The target is a type II toxin-antitoxin system RelE/ParE family toxin from Chitinophagaceae.

Target sequence: MALEVILKKRFLNKLTKTLAYLEKEWTHEVAVGFLQKIERRLDQLSKQPYLGAPSSKVKNIRAILITKHNKMYYKVMGKYIFILNMYDTRINPSKNPY

Starting antibody Fv, numbered sequentially along each chain: VH: QVQLQESGAEVMKPGASVKISCKATGYDITAGIIEWVKQRPGHGLEWIGEIDPDDGDIYYNEKFKGKATFTADTSSNTAYMQLSSLTSEDSAVYYCARWTLNGAYWGQGTTLTVSS VL: DIELTQSPATLSVTPGDSVSLSCRASQSISINLHWYQQKSHESPRLLIKYAYQLISGIPSRFSGSGSGTDFTLSINSVETEDFGMYFCQQRFSNPYTFGGGTKLEIK

This is the structural model for those sequences.
Amino acid sequence: MALEVILKKRFLNKLTKTLAYLEKEWTHEVAVGFLQKIERRLDQLSKQPYLGAPSSKVKNIRAILITKHNKMYYKVMGKYIFILNMYDTRINPSKNPY
Amino acid sequence: QVQLQESGAEVMKPGASVKISCKATGYDITAGIIEWVKQRPGHGLEWIGEIDPDDGDIYYNEKFKGKATFTADTSSNTAYMQLSSLTSEDSAVYYCARWTLNGAYWGQGTTLTVSS
Amino acid sequence: DIELTQSPATLSVTPGDSVSLSCRASQSISINLHWYQQKSHESPRLLIKYAYQLISGIPSRFSGSGSGTDFTLSINSVETEDFGMYFCQQRFSNPYTFGGGTKLEIK
Repeated sequence: MALEVILKKRFLNKLTKTLAYLEKEWTHEVAVGFLQKIERRLDQLSKQPYLGAPSSKVKNIRAILITKHNKMYYKVMGKYIFILNMYDTRINPSKNPY
Repeated sequence: QVQLQESGAEVMKPGASVKISCKATGYDITAGIIEWVKQRPGHGLEWIGEIDPDDGDIYYNEKFKGKATFTADTSSNTAYMQLSSLTSEDSAVYYCARWTLNGAYWGQGTTLTVSS
Repeated sequence: DIELTQSPATLSVTPGDSVSLSCRASQSISINLHWYQQKSHESPRLLIKYAYQLISGIPSRFSGSGSGTDFTLSINSVETEDFGMYFCQQRFSNPYTFGGGTKLEIK
């Protein structure tokens, strides 16, 4: 059965900033499309929680691509999937805590 | 099924303090943020703030700093809001709520009446 | 704090009418605007998240639109169960804030 997806505050803040950026620098349709991609990935994870690759830096944390340029980091705990944060794939690896 | 059950209605005197409870059933309270909302006739809905029971992280709306204090007891699966130095302006219905991408869960509301 | 202004304050309609409720933000909030229904003596009920996305179990006659500062909740062919209060909420920045509400009532 599908696991319940829980969004942590840091992820929600990053999502808010990303949507605002996309609306400002691109178009409304791009921002809506990004949100739809996130929703699709969350649905996938709820059904296939181990789909993402394990983090090399932190045990029990996994990553999955939302887009070519954005990764979502999560952990599986019981019947829950905790979505912890989102990072641009082009940032300096030493600045990515995952 | 997920439910948020609040404590019962309270009648309090000005200057007193009250503690409203929000018991979660059907999920572990550490699995989500609990938010608190005030509703008065003629003033609509006001967001008081939030607590993450997992790590104790708290944000208060500046309007309620010094008025509201959030705590959580993970062993009883219950969040609490204490309101201090009560005045008639604190008479309202108070909700706890849990917002998720799948929907929102709201307590049934706690009516607080502050009268002399 | 981000202010949300809802209009009109009251809509009086007959079942079967279609209506639009407005919510205007004091600054851009992207699509981070959410709609609630509150019936008499009940807790609020989330209808729409992120301006457009209908919550599971909410009838398809409800829809949302808008971005930035101007948002609309539309009800196509109002049913008797739809009468009550409607609130918008921004979750763009703390403190989260609600609009003052629109009362949908029977004419």

All structures and binding outcomes here are computed, and none has been checked by experiment.

What does VL Q53H, in CDR-L2, do to the starting design, our reference?

Prediction: This mutant should bind worse. The glutamine rests against target L35, but with histidine the complex cannot be modelled reliably, so contacts cannot explain the loss.

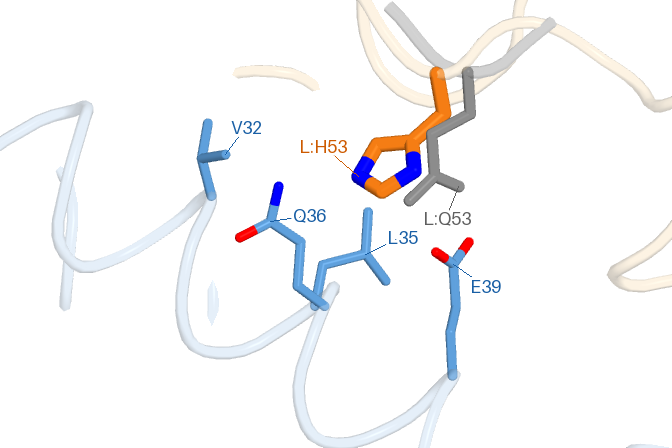
VL Q53H near target V32, L35, Q36 and E39, with the old side chain gray, the new one orange and target residues blue. The close-ups each come from a single predicted structure, whose polar contacts are dashed; the text follows the consensus of the predictions, so the two can differ.

What if VL Q53K is combined with VH D54N in CDR-H2?

Prediction: Binding is expected to stay about the same. VL K53 trades contact with target L35 for a salt bridge to E39, while VH N54 gives up a salt bridge to target K8. VH L101 also loses touch with target L7. Gains and losses may cancel.

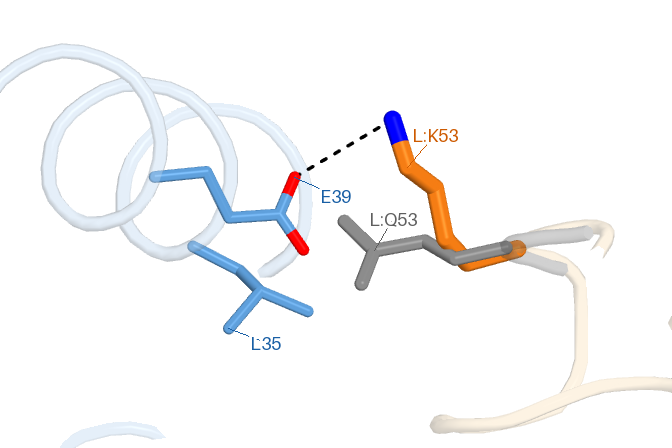
VL Q53K with target L35 and E39.

What happens when VL Y50G removes a CDR-L2 side chain?

Prediction: The mutant is predicted to bind far worse. The tyrosine lies against target L19 and L35, and glycine yields no dependable model. The ring probably provides important cover for these helical leucines.

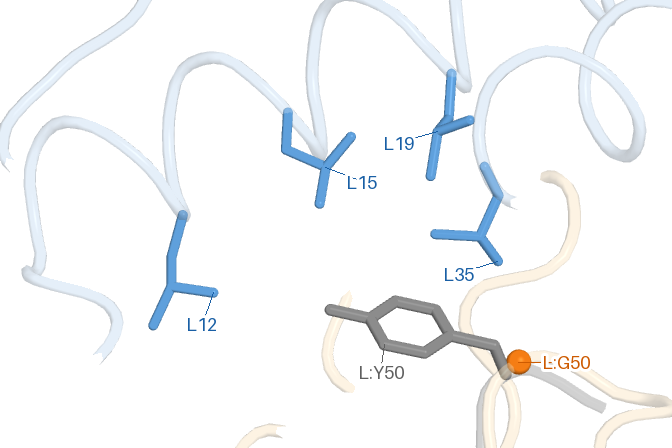
VL Y50G with target L12, L15, L19 and L35.

How about VH E50R in CDR-H2 together with VH R98Y in CDR-H3?

Prediction: Far worse binding is predicted, with the binder's placement uncertain. In the reference, VH E50 forms a salt bridge with target K9, and VH R98 with target E4. The substitutions reverse one charge and remove the other, so either could be responsible.

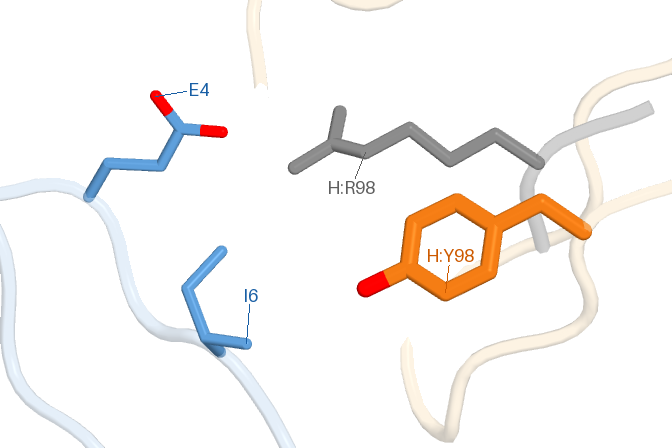
VH R98Y with target E4 and I6.

What does a long, charged side chain do in VL Y50R?

Prediction: This mutant should bind far worse, and again no reliable complex emerges. Since both glycine and arginine fare badly, target L19 and L35 seem to need a broad, largely nonpolar partner.

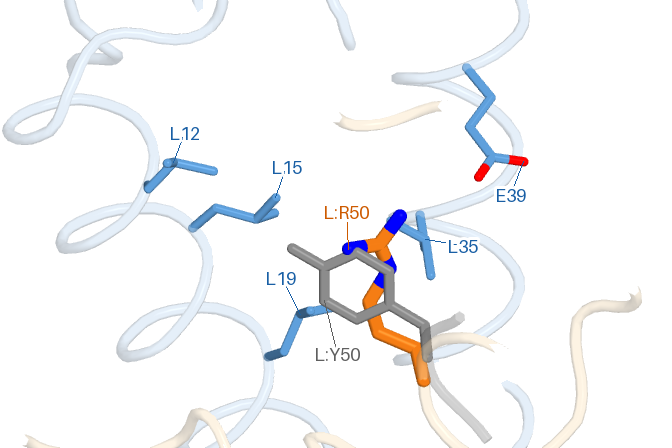
VL Y50R with target L12, L15, L19, L35 and E39.

What about VH R98V on its own?

Prediction: Modelled binding is far worse, and the arrangement of the complex is unresolved. Valine cannot replace the salt bridge to target E4, which suggests that this pairing matters, although the arginine may also support its own loop.

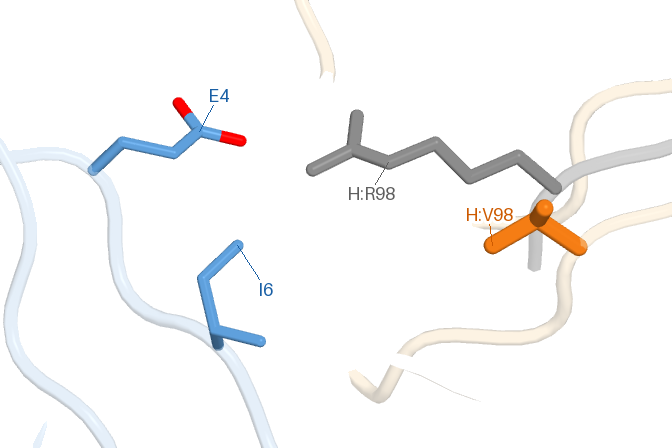
VH R98V with target E4 and I6.

How does CDR-L3 respond to VL Y96Q?

Prediction: Predicted binding is essentially unchanged. The tyrosine's hydrogen bond to target K9 disappears, and glutamine finds no lasting partner on the target. However, VH D57 gains a salt bridge to K9 and VH D28 settles against target Y80, which may compensate.

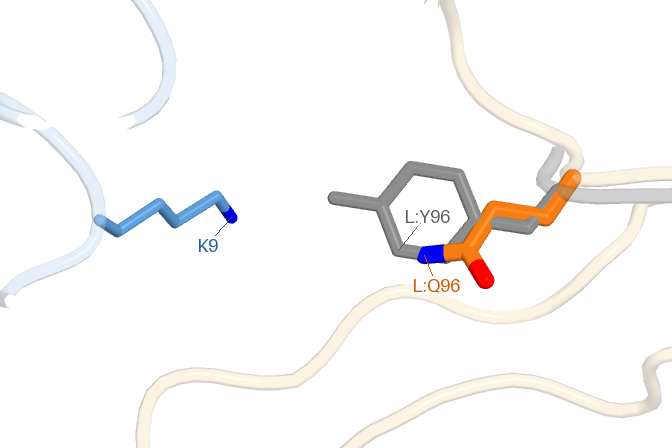
VL Y96Q with target K9.

What follows from VL N32I in CDR-L1?

Prediction: The mutant is predicted to bind far better and becomes the reference. Asparagine makes a hydrogen bond to target T16, whereas isoleucine nestles against both T16 and L19. VH D28 also gains side-to-side contact with target Y80. Nonpolar contact with this helix appears to be worth more than the hydrogen bond.

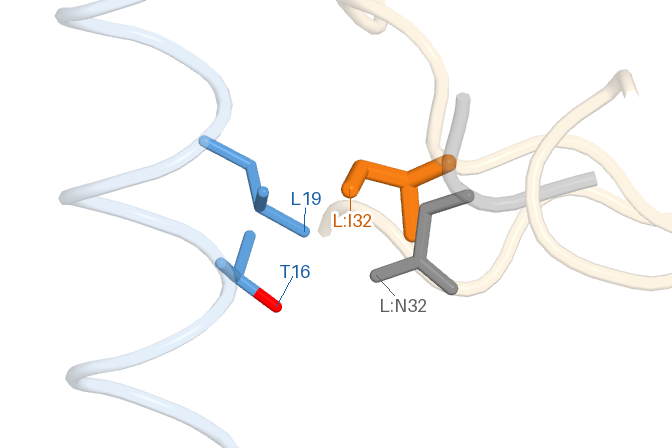
VL N32I with target T16 and L19.

Suppose we pair VH I33F in CDR-H1 with VL Y52D in CDR-L2?

Prediction: The pair is expected to bind worse. VH F33 touches target K9, as isoleucine does. VL D52 keeps a hydrogen bond to target H28 but loses the tyrosine's snug fit against H28 and V32, and neighboring VL Q53 lets go of target L35 and E39. The contacts point toward Y52D, though neither substitution is tested alone.

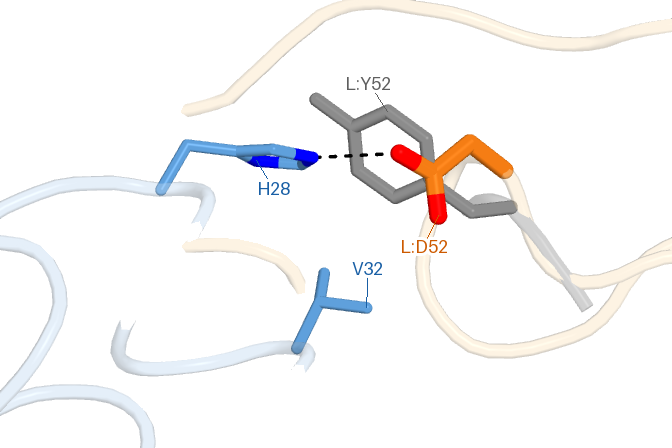
VL Y52D with target H28 and V32.

What comes of dropping a CDR-L1 hydroxyl with VL S30A?

Prediction: Better binding is predicted, and this mutant takes over as the reference. Alanine keeps the contact with target A20 while giving up serine's hydrogen bond to the L19 backbone. VL Q53 also slips off target L35. The contacts do not readily explain the gain, though a small nonpolar group may suit A20.

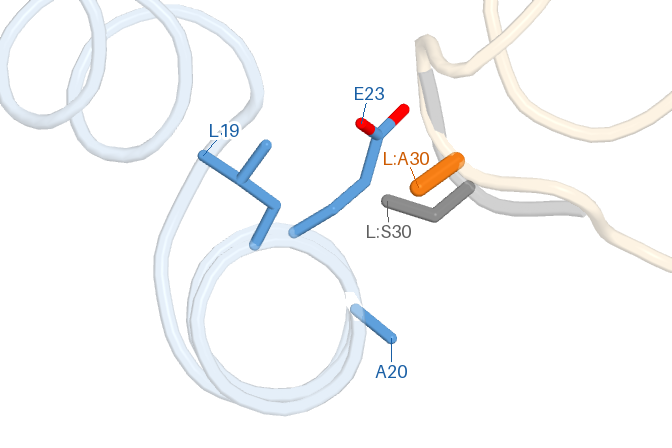
VL S30A with target L19, A20 and E23.

And VH I33Y, with no accompanying substitution?

Prediction: The mutant should bind about as well as the reference, which stays. Tyrosine, like isoleucine, leans on target K9. An aromatic ring seems tolerated here, adding to the suspicion that VL Y52D caused the earlier pair's loss.

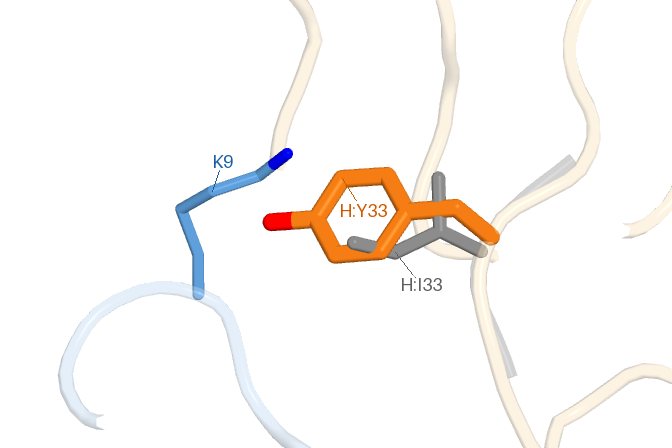
VH I33Y with target K9.

What does a positive charge do in VL Y96K?

Prediction: Binding is predicted to be far worse. The hydrogen bond to target K9 goes, as do the salt bridges from VH E50 to target K9 and VH D52 to target K8. New contacts, from VH D57 to K9 and VL I31 to target A31 and V32, do not make up for it. Since neutral glutamine is tolerated, repulsion near the target's lysines is the likely cause.

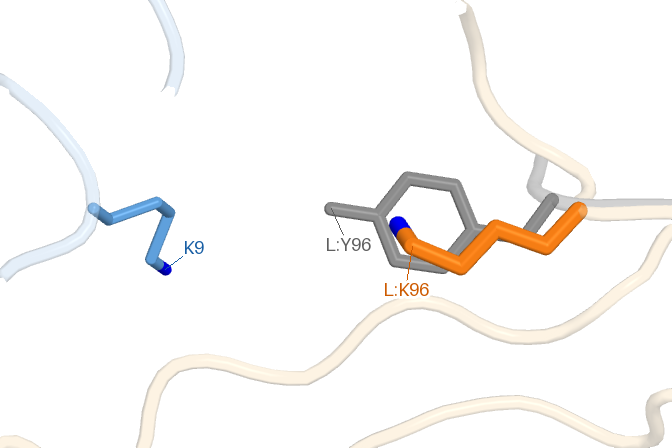
VL Y96K with target K9.

What if VH A31L enlarges a CDR-H1 side chain?

Prediction: The model gives far worse binding. Leucine keeps alanine's contacts with target I6 and Y80 and adds F82, while VL I31 and Q53 gain contacts with target V32 and L35. But VH D28 loses its hold on Y80, including a backbone hydrogen bond, and VL Y96 loses its bond to target K9. The extra bulk probably displaces the loop from the target's strands.

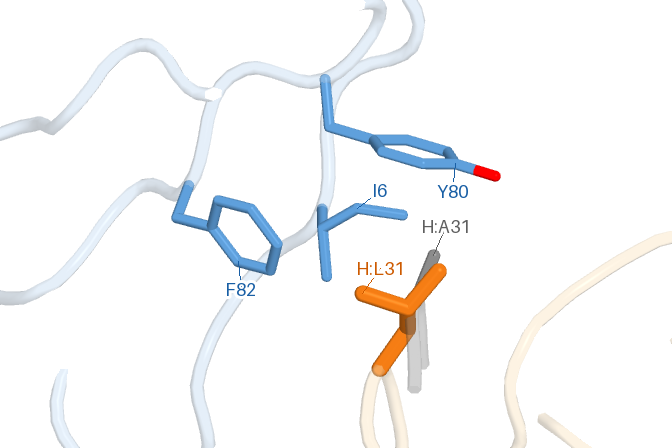
VH A31L with target I6, Y80 and F82.

How does VL F92V in CDR-L3 fare?

Prediction: It is expected to bind far worse. Phenylalanine spans target T16 and A20, while valine reaches only T16. Although VL Q53 regains target L35, covering both turns of the helix seems to matter more.

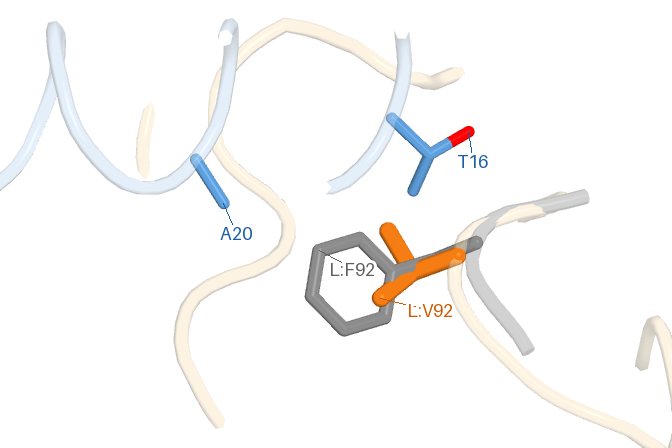
VL F92V with target T16 and A20.

What about VL Q53F together with VL N94D in CDR-L3?

Prediction: This mutant is predicted to bind better and becomes the reference. VL F53 exchanges a hydrogen bond to target E39 for contact along V32, L35 and Q36. VL D94 turns a hydrogen bond to target K9 into a salt bridge. VL I31 also gains target A31 and V32, and VL S67 meets target E23. Both substitutions make chemical sense, but their contributions cannot be separated.

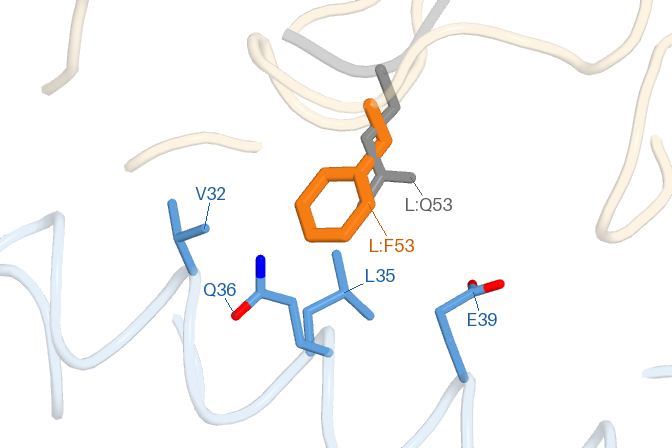
VL Q53F with target V32, L35, Q36 and E39.

What does VH L101F do in CDR-H3?

Prediction: Computed binding holds about level, so the reference stays. Phenylalanine keeps leucine's contacts with target L7 and L42 and adds L35 and E39, and VL F53 also reaches E39. Why the added contacts bring no gain is unclear.

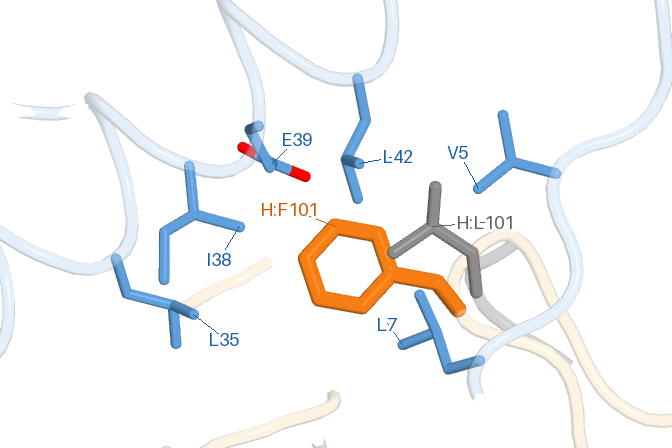
VH L101F with target V5, L7, L35, I38, E39 and L42.

The best design carries VL S30A, N32I, Q53F and N94D, with VH unchanged. It has a confidently modelled interface and is predicted to bind far better than the start.

Its sequence: VH: QVQLQESGAEVMKPGASVKISCKATGYDITAGIIEWVKQRPGHGLEWIGEIDPDDGDIYYNEKFKGKATFTADTSSNTAYMQLSSLTSEDSAVYYCARWTLNGAYWGQGTTLTVSS VL: DIELTQSPATLSVTPGDSVSLSCRASQSIAIILHWYQQKSHESPRLLIKYAYFLISGIPSRFSGSGSGTDFTLSINSVETEDFGMYFCQQRFSDPYTFGGGTKLEIK

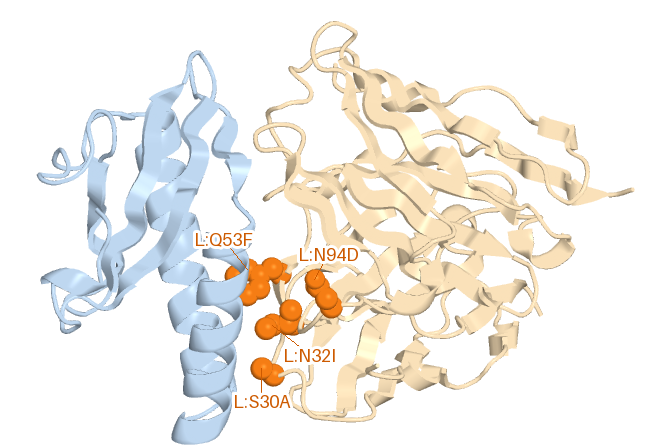
The whole final complex, with the target pale blue, the binder pale orange and side chains that differ from the start as orange spheres.

What does this target want from a binder?

On its helices, the predictions favor nonpolar cover: isoleucine at VL 32 against target T16 and L19, alanine at VL 30 beside A20, tyrosine at VL 50 over L19 and L35, and phenylalanine at VL 92 across T16 and A20. Aromatic rings at VL 52 and 53 also appear useful, though that evidence comes from paired substitutions. Leucine or phenylalanine serves at VH 101, against target L7 and L42.

Elsewhere they favor complementary charges. Acidic VH E50 and VL D94 meet target K9, VH D52, D54 and D55 meet target K8, and basic VH R98 and VL K49 meet target E4 and E39 respectively. Against target I6 and Y80, VH 31 is best kept small.

The predictions argue against placing positive charge near target K8 and K9, removing VH R98, crowding the strands, or giving up the rings at VL 50 and 92.